# A nanobody against a DUF2795 domain, one side chain at a time

Let's begin with the surface our nanobody covers on its target, a DUF2795 domain-containing protein. It takes in two helical stretches, a loop and some strand, with acidic side chains scattered among alanines and arginines.

Here is the target: MPEVKLSRIEAVFADLEYPVTTDQAAAELEDTTLLLADGERNLGALIERSGSDRFESAADLKSELHNVLPREAVGEPYQSEGEG

And here is the starting nanobody: EVQLVESGGGVVQPGGSLRLSCAASGFKIIYRRMYWYRQAAGIERELIASISSKGSIKYVDSVKGRFTISRDNSENTMYLQMNSLRAEDTGLYYCAKLAPGKAQGRGRPLLYSLVWGQGTLVTVSS

Modelled complex:
């Protein structure tokens, strides 16, 4: 089962054929584990949380991934939780 | 809302057959990895079979050759055909799917990260 860090996600998304529906992207990435600051997530299951129907590019999908991730999972400090 | 409903359980003699169904709603079954689990009395749920979105199928050794997983996209339903049933196959049978955004543990999904059906009882008795 492939494991990828968030910093390498562009290469993973670049391998998809665009435009791609949310269902197709989730299926394509169902075996990919995203390694985050707070643990692991199934990338397909994360994409499934999206409210979008489709994605036009890898950049579009990356933006949506950041929309569905909690802030602490991406390693960004919160004022109340971390030191910047 | 993701929901799964199992059916098809019952009482059968050893050597008999049953076909279980898992009707899904809230998602399209063909685009997601799906699982069958079973639970005998007093033990934790055991993964017995899975099918990937791409149709790749895995079985545990104890059911391989006797059980067949399949899907019907038009009915959004997964099936488990169980043949040559044995007393040791008695238990509650569940279908499952990883909930959106949940973690997957090493080797198999974390049980609390799965969406489950209600289960269907299979009893193999002489």
């Amino acid at each position: 089962m492939p494991e990828v860090k968030l910093s390498r996600i562009e290469a993973v998304f670049a391998d998809l054929e665009y435009p791609v529906t949310t269902d197709q992207a989730a299926a394509e990435l169902e075996d990919t584990t995203l390694l985050l600051a707070d643990g692991e997530r199934n990338l397909g299951a994360l994409i499934e949380r999206s409210g979008s129907d489709r994605f036009e590019s890898a950049a579009d999908l990356k933006s949506e991934l950041h929309n569905v991730l909690p802030r602490e999972a991406v390693g960004e400090p919160y004022q109340s939780e971390g030191e910047g | 809302e993701v929901q799964l409903v199992e059916s098809g359980g019952g009482v059968v003699q050893p050597g008999g057959s049953l076909r279980l169904s898992c009707a899904a709603s809230g998602f399209k079954i063909i685009y997601r990895r799906m699982y069958w689990y079973r639970q005998a009395a007093g033990i934790e749920r055991e993964l017995i079979a899975s099918i990937s979105s791409k149709g790749s199928i895995k079985y545990v050794d104890s059911v391989k050759g006797r059980f067949t997983i399949s899907r019907d996209n038009s009915e959004n339903t997964m099936y488990l055909q169980m043949n040559s049933l044995r007393a040791e196959d008695t238990g509650l049978y569940y279908c499952a799917k990883l909930a959106p955004g949940k973690a997957q543990g090493r080797g198999r999904p974390l049980l609390y990260s799965l969406v489950w059906g209600q289960g269907t009882l299979v009893t193999v008795s002489s």

Numbering is sequential along each chain and follows no antibody scheme. Every structure here is predicted, and every verdict on binding is computed from those models rather than measured.

At the outset, CDR1 and CDR2 lie over the target from D23 to D31, with CDR1 also reaching E48, while CDR3 covers target N42, A45 and E48. We compare each mutant with the parent, meaning the best design so far.

## The acidic patch and the strand beside it

We start in CDR2 with S to N at position 52, which scores below the parent. Serine only grazes target E30, and the mutant cannot be placed reliably on the target. Perhaps room is limited, but the contacts don't settle it.

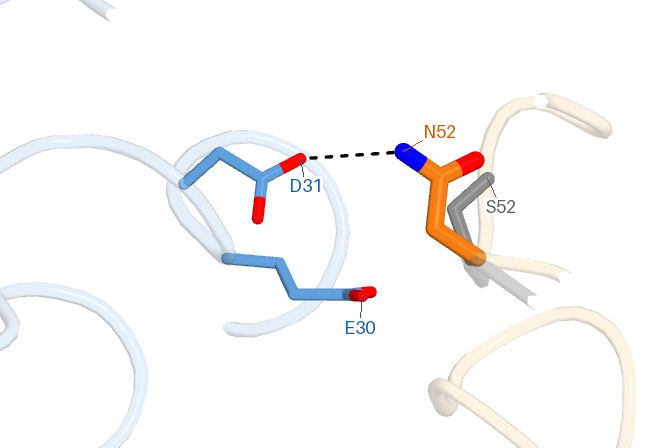
S to N at position 52 near target E30 and D31, with the old side chain gray, the new one orange and target residues blue. Throughout, dashed lines are the polar contacts of just the one model drawn; the text follows the consensus of the predictions, so the two can differ.

In CDR3, we take K to A at position 102, and predicted affinity rises. Lysine hardly meets target R41 and N42, whereas alanine makes a backbone-to-backbone hydrogen bond with N42. Binder Q104 also settles against target R41, though binder K54 loses its bond to target A27. Removing a long, positive side chain near an arginine plausibly lets the backbones approach. This becomes the parent.

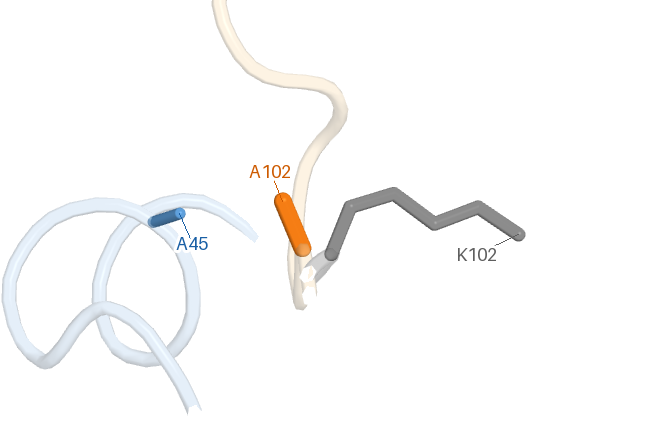
K to A at position 102, with target A45.

With R to L at position 32, in CDR1, predicted affinity falls sharply. Arginine forms a salt bridge with target E48; leucine cannot, and no dependable pose emerges. The charge pair probably helps anchor this loop.

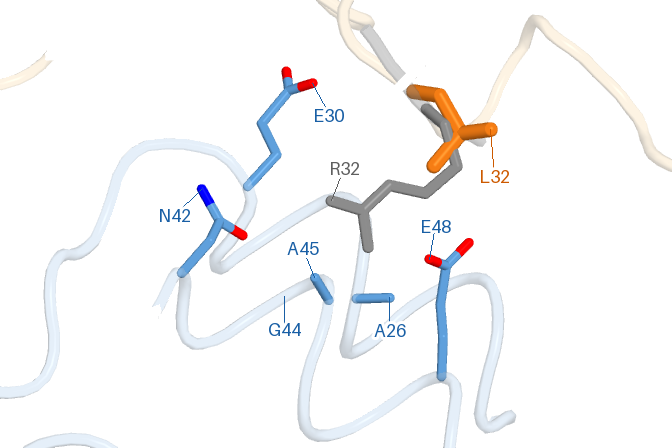
R to L at position 32, with target A26, E30, N42, G44, A45 and E48.

G to R at position 101 comes out far behind in the prediction. The glycine backbone hydrogen-bonds to target R41 and to the backbone of A45, while the mutant's placement is uncertain. So close an approach may leave no space for a side chain.

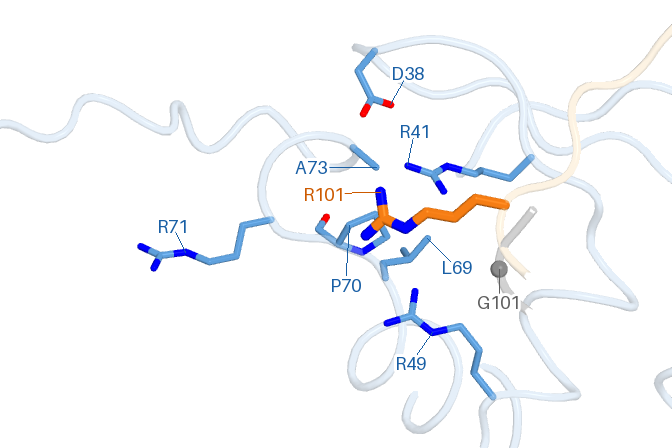
G to R at position 101, laid onto the parent's pose, with target residues including R41 and R49.

Back in CDR1, Y to H at position 31 is predicted to impair binding. Tyrosine rests on target D23 and A27, a helical turn apart. Histidine keeps only D23, although binder S53 gains a bond to the target's A27 backbone. The smaller ring seems unable to span the turn.

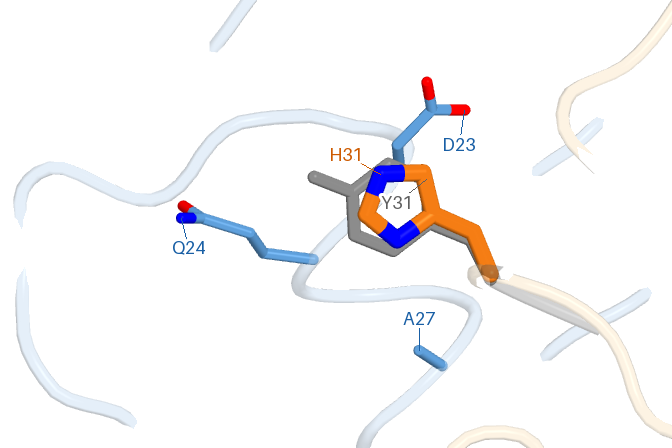
Y to H at position 31, with target D23, Q24 and A27.

Now G to I at position 101, which scores far below the parent. Where glycine bonds to target R41 and A45, we again get no trustworthy pose. A charged and a hydrophobic replacement fare alike, suggesting a need for glycine's small size or backbone freedom.

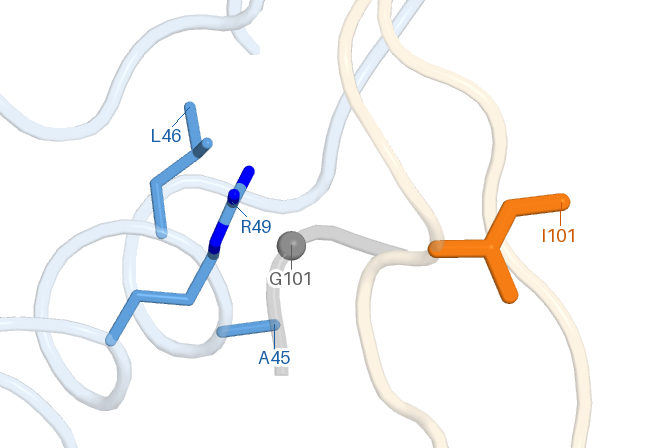
G to I at position 101, laid onto the parent's pose, with target A45, L46 and R49.

For S to E at position 53, predicted affinity falls steeply. Serine sits against target A27 and hydrogen-bonds to E30 through both backbone and side chain. The mutant has no convincing placement, plausibly because it pushes a longer, negative side chain toward that glutamate.

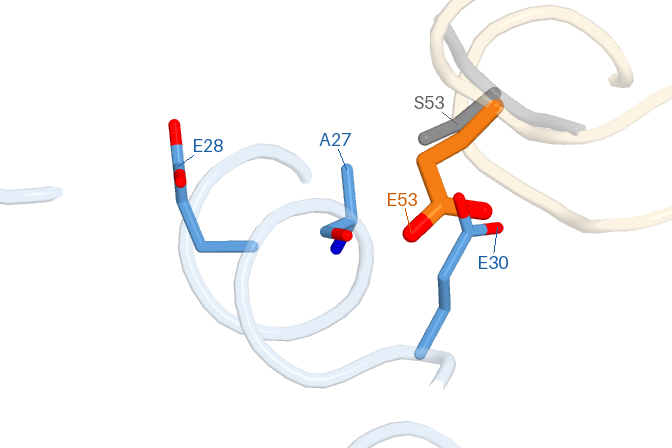
S to E at position 53, laid onto the parent's pose, with target A27, E28 and E30.

## Along CDR3

A to D at position 102 scores about level with the parent. Aspartate forms a salt bridge with target R41, and the backbone bond to target N42 shifts to binder A103. Binder R106 gains salt bridges with target E3 and E40, but binder Q104 lets go of N42. The gains and losses apparently cancel, and alanine stays.

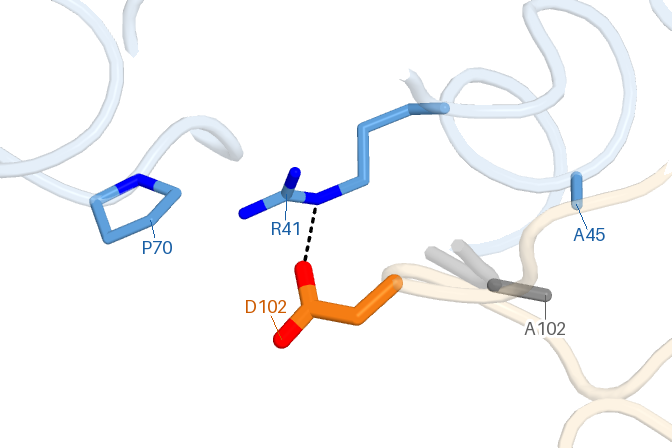
A to D at position 102, with target R41, A45 and P70.

Further along, Y to D at position 112 is predicted to improve binding. Neither residue touches the target consistently, so the contacts offer no explanation. We carry D112 forward.

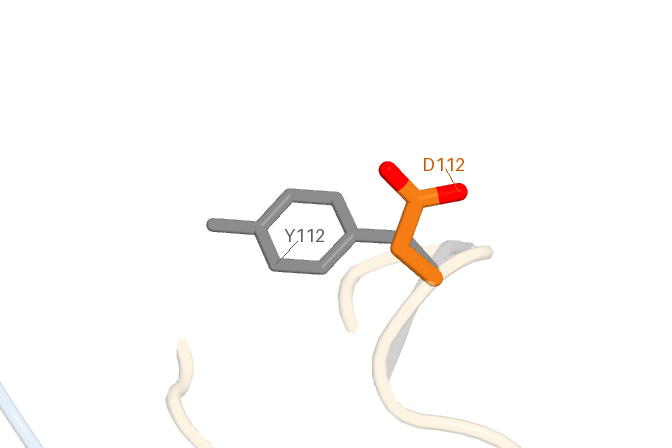
Y to D at position 112, with no target residue close enough to draw.

Next come two substitutions together, A to G at position 99 and G to Y at position 105, and the pair comes out ahead in the prediction. Position 99 skims target A45 before, and A45 and E48 after. Position 105 only brushes target E40 either way, and binder Q104 stops leaning on target R41. These contacts don't account for the gain, and we can't credit either substitution alone. Both enter the parent.

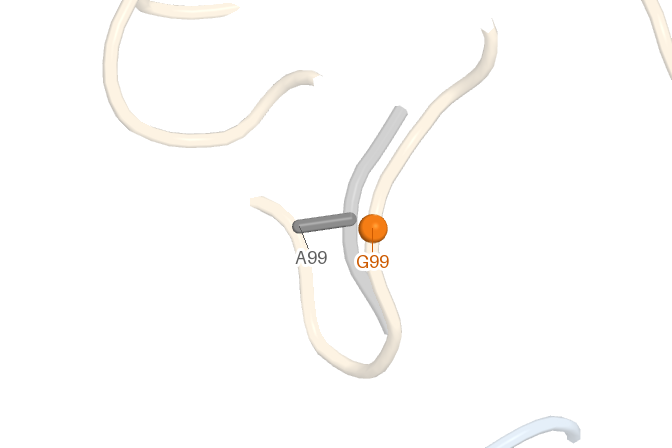
A to G at position 99, with no target residue close enough to draw.

## Across the helices and strands

Y to R at position 31 scores below this parent. Arginine keeps the packing against target D23 and adds a salt bridge to it, while binder R32 gains a bond to that residue's backbone. Yet contact with target A27 disappears, just as with histidine. Covering that alanine seems worth more than another charge pair.

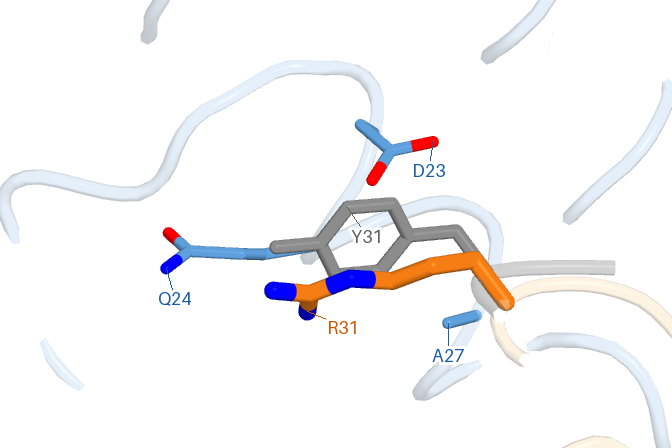
Y to R at position 31, with target D23, Q24 and A27.

With Q to W at position 104, predicted affinity falls. Glutamine hydrogen-bonds to target T33, N42 and the E40 backbone. Tryptophan gives up the N42 bond but covers more surface, and binder A102 gains packing on target A45 and L46. Meanwhile, binder R33, G101 and G107 lose backbone bonds to target E30, A45 and E40, respectively. The bulky ring may gain its contacts by displacing the surrounding loops.

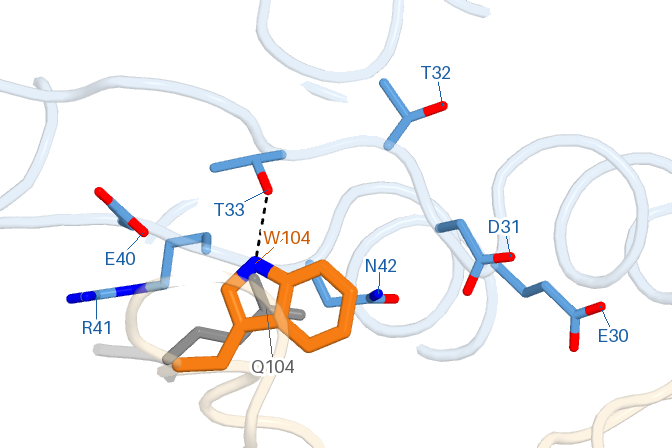
Q to W at position 104, with target residues including D31, T33, E40, R41 and N42.

G to T at position 99 leaves predicted affinity essentially unchanged. Glycine lies at the fringe of target A45 and E48, threonine of A45 alone. The position appears tolerant, and the parent keeps glycine.

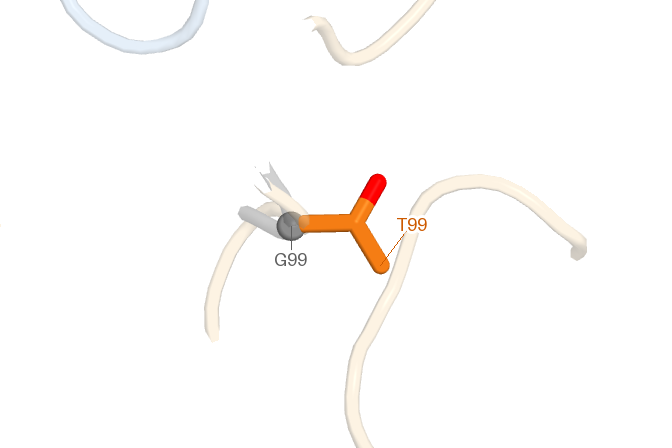
G to T at position 99, with no target residue close enough to draw.

## CDR2 and the target's glutamates

Combine S to H at position 52 with K to N at position 97, and the mutant scores far below the parent. Histidine replaces serine's faint contact with hydrogen bonds to target E30 and D31. Asparagine, however, forfeits lysine's salt bridge with target E48 and scarcely reaches R49. Despite some new packing elsewhere, binder R32 loses its bridge to target D23, and binder G101 its bond to target A45. The missing lysine is a reasonable suspect, but we can't separate the two substitutions.

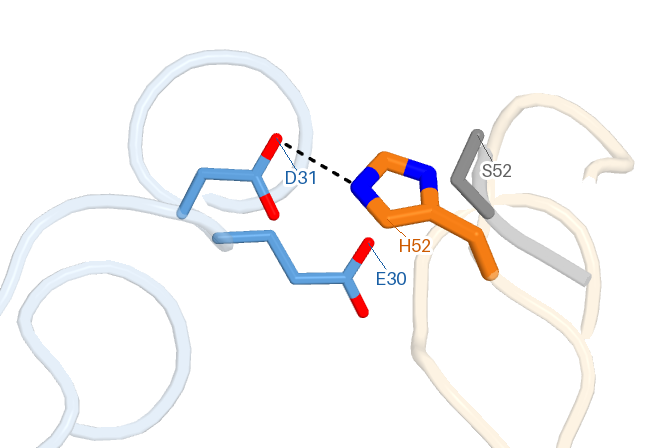
S to H at position 52, with target E30 and D31.

S to N at position 53 is predicted to impair binding. Asparagine stays against target A27 and bonds to its backbone, but drops serine's bonds to target E30. Binder L98 also shifts from target A45 to E30. As with glutamate, a longer side chain seems a poor match here.

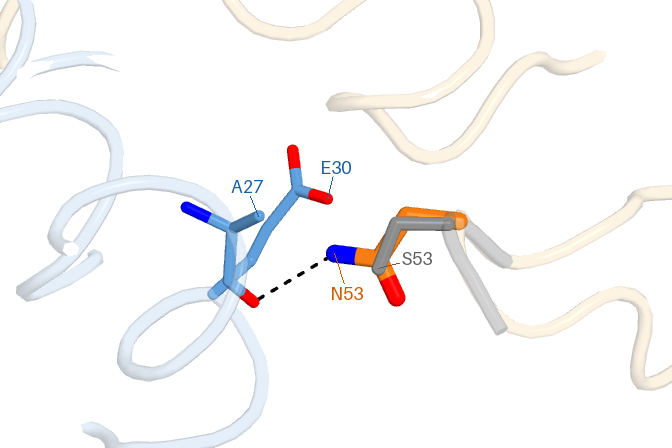
S to N at position 53, with target A27 and E30.

S to T at position 53 comes out about even in the prediction. Threonine preserves the packing on target A27 and the bonds to E30, and rests against E30 too. Binder R33 trades its backbone bond to that glutamate for a salt bridge. A small side chain with a hydroxyl appears to be what counts, and serine stays.

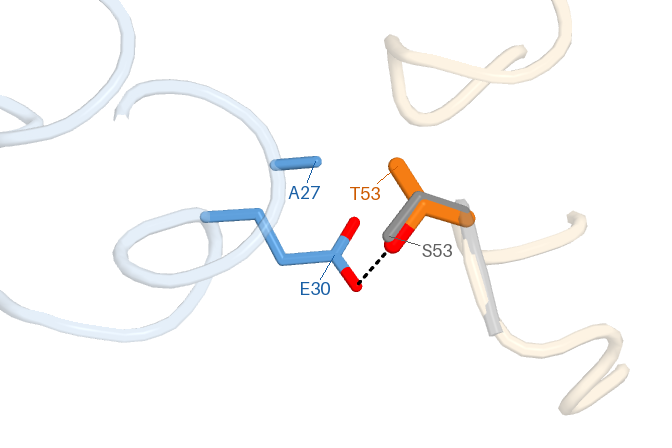
S to T at position 53, with target A27 and E30.

## The whole interface

The best design overall carries A to G at position 99, K to A at position 102, G to Y at position 105 and Y to D at position 112. It scores far above the start, and its interface is modelled with confidence.

Here is its sequence: EVQLVESGGGVVQPGGSLRLSCAASGFKIIYRRMYWYRQAAGIERELIASISSKGSIKYVDSVKGRFTISRDNSENTMYLQMNSLRAEDTGLYYCAKLGPGAAQYRGRPLLDSLVWGQGTLVTVSS

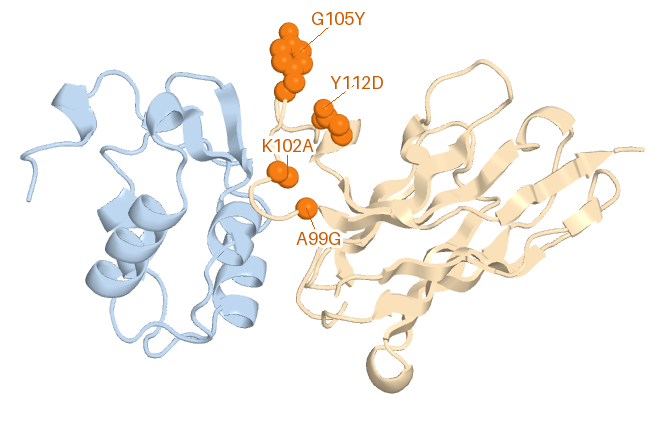
The final complex, with the target pale blue, the binder pale orange and side chains that differ from the start as orange spheres.

So what does this target want? The predictions favor positive side chains facing its acids: binder R32 against target D23 and E48, probably supported by binder K97 at target E48 and binder R33 at target D31. They favor tyrosine at binder position 31, spanning target D23 and A27, and serine or threonine at position 53, bonding to target E30.

In CDR3, they favor a close backbone approach, with glycine at 101, a short residue such as alanine or aspartate at 102, and glutamine at 104 bonding to target T33 and N42. Binder D112 and the pairing of G99 with Y105 are also preferred, for reasons the contacts leave open.

They argue against bulk at binder positions 101 and 104, longer side chains at 52 and 53, and removing the charges that meet target E48. On this surface, a new contact is often a poor trade in the models when it costs an existing one.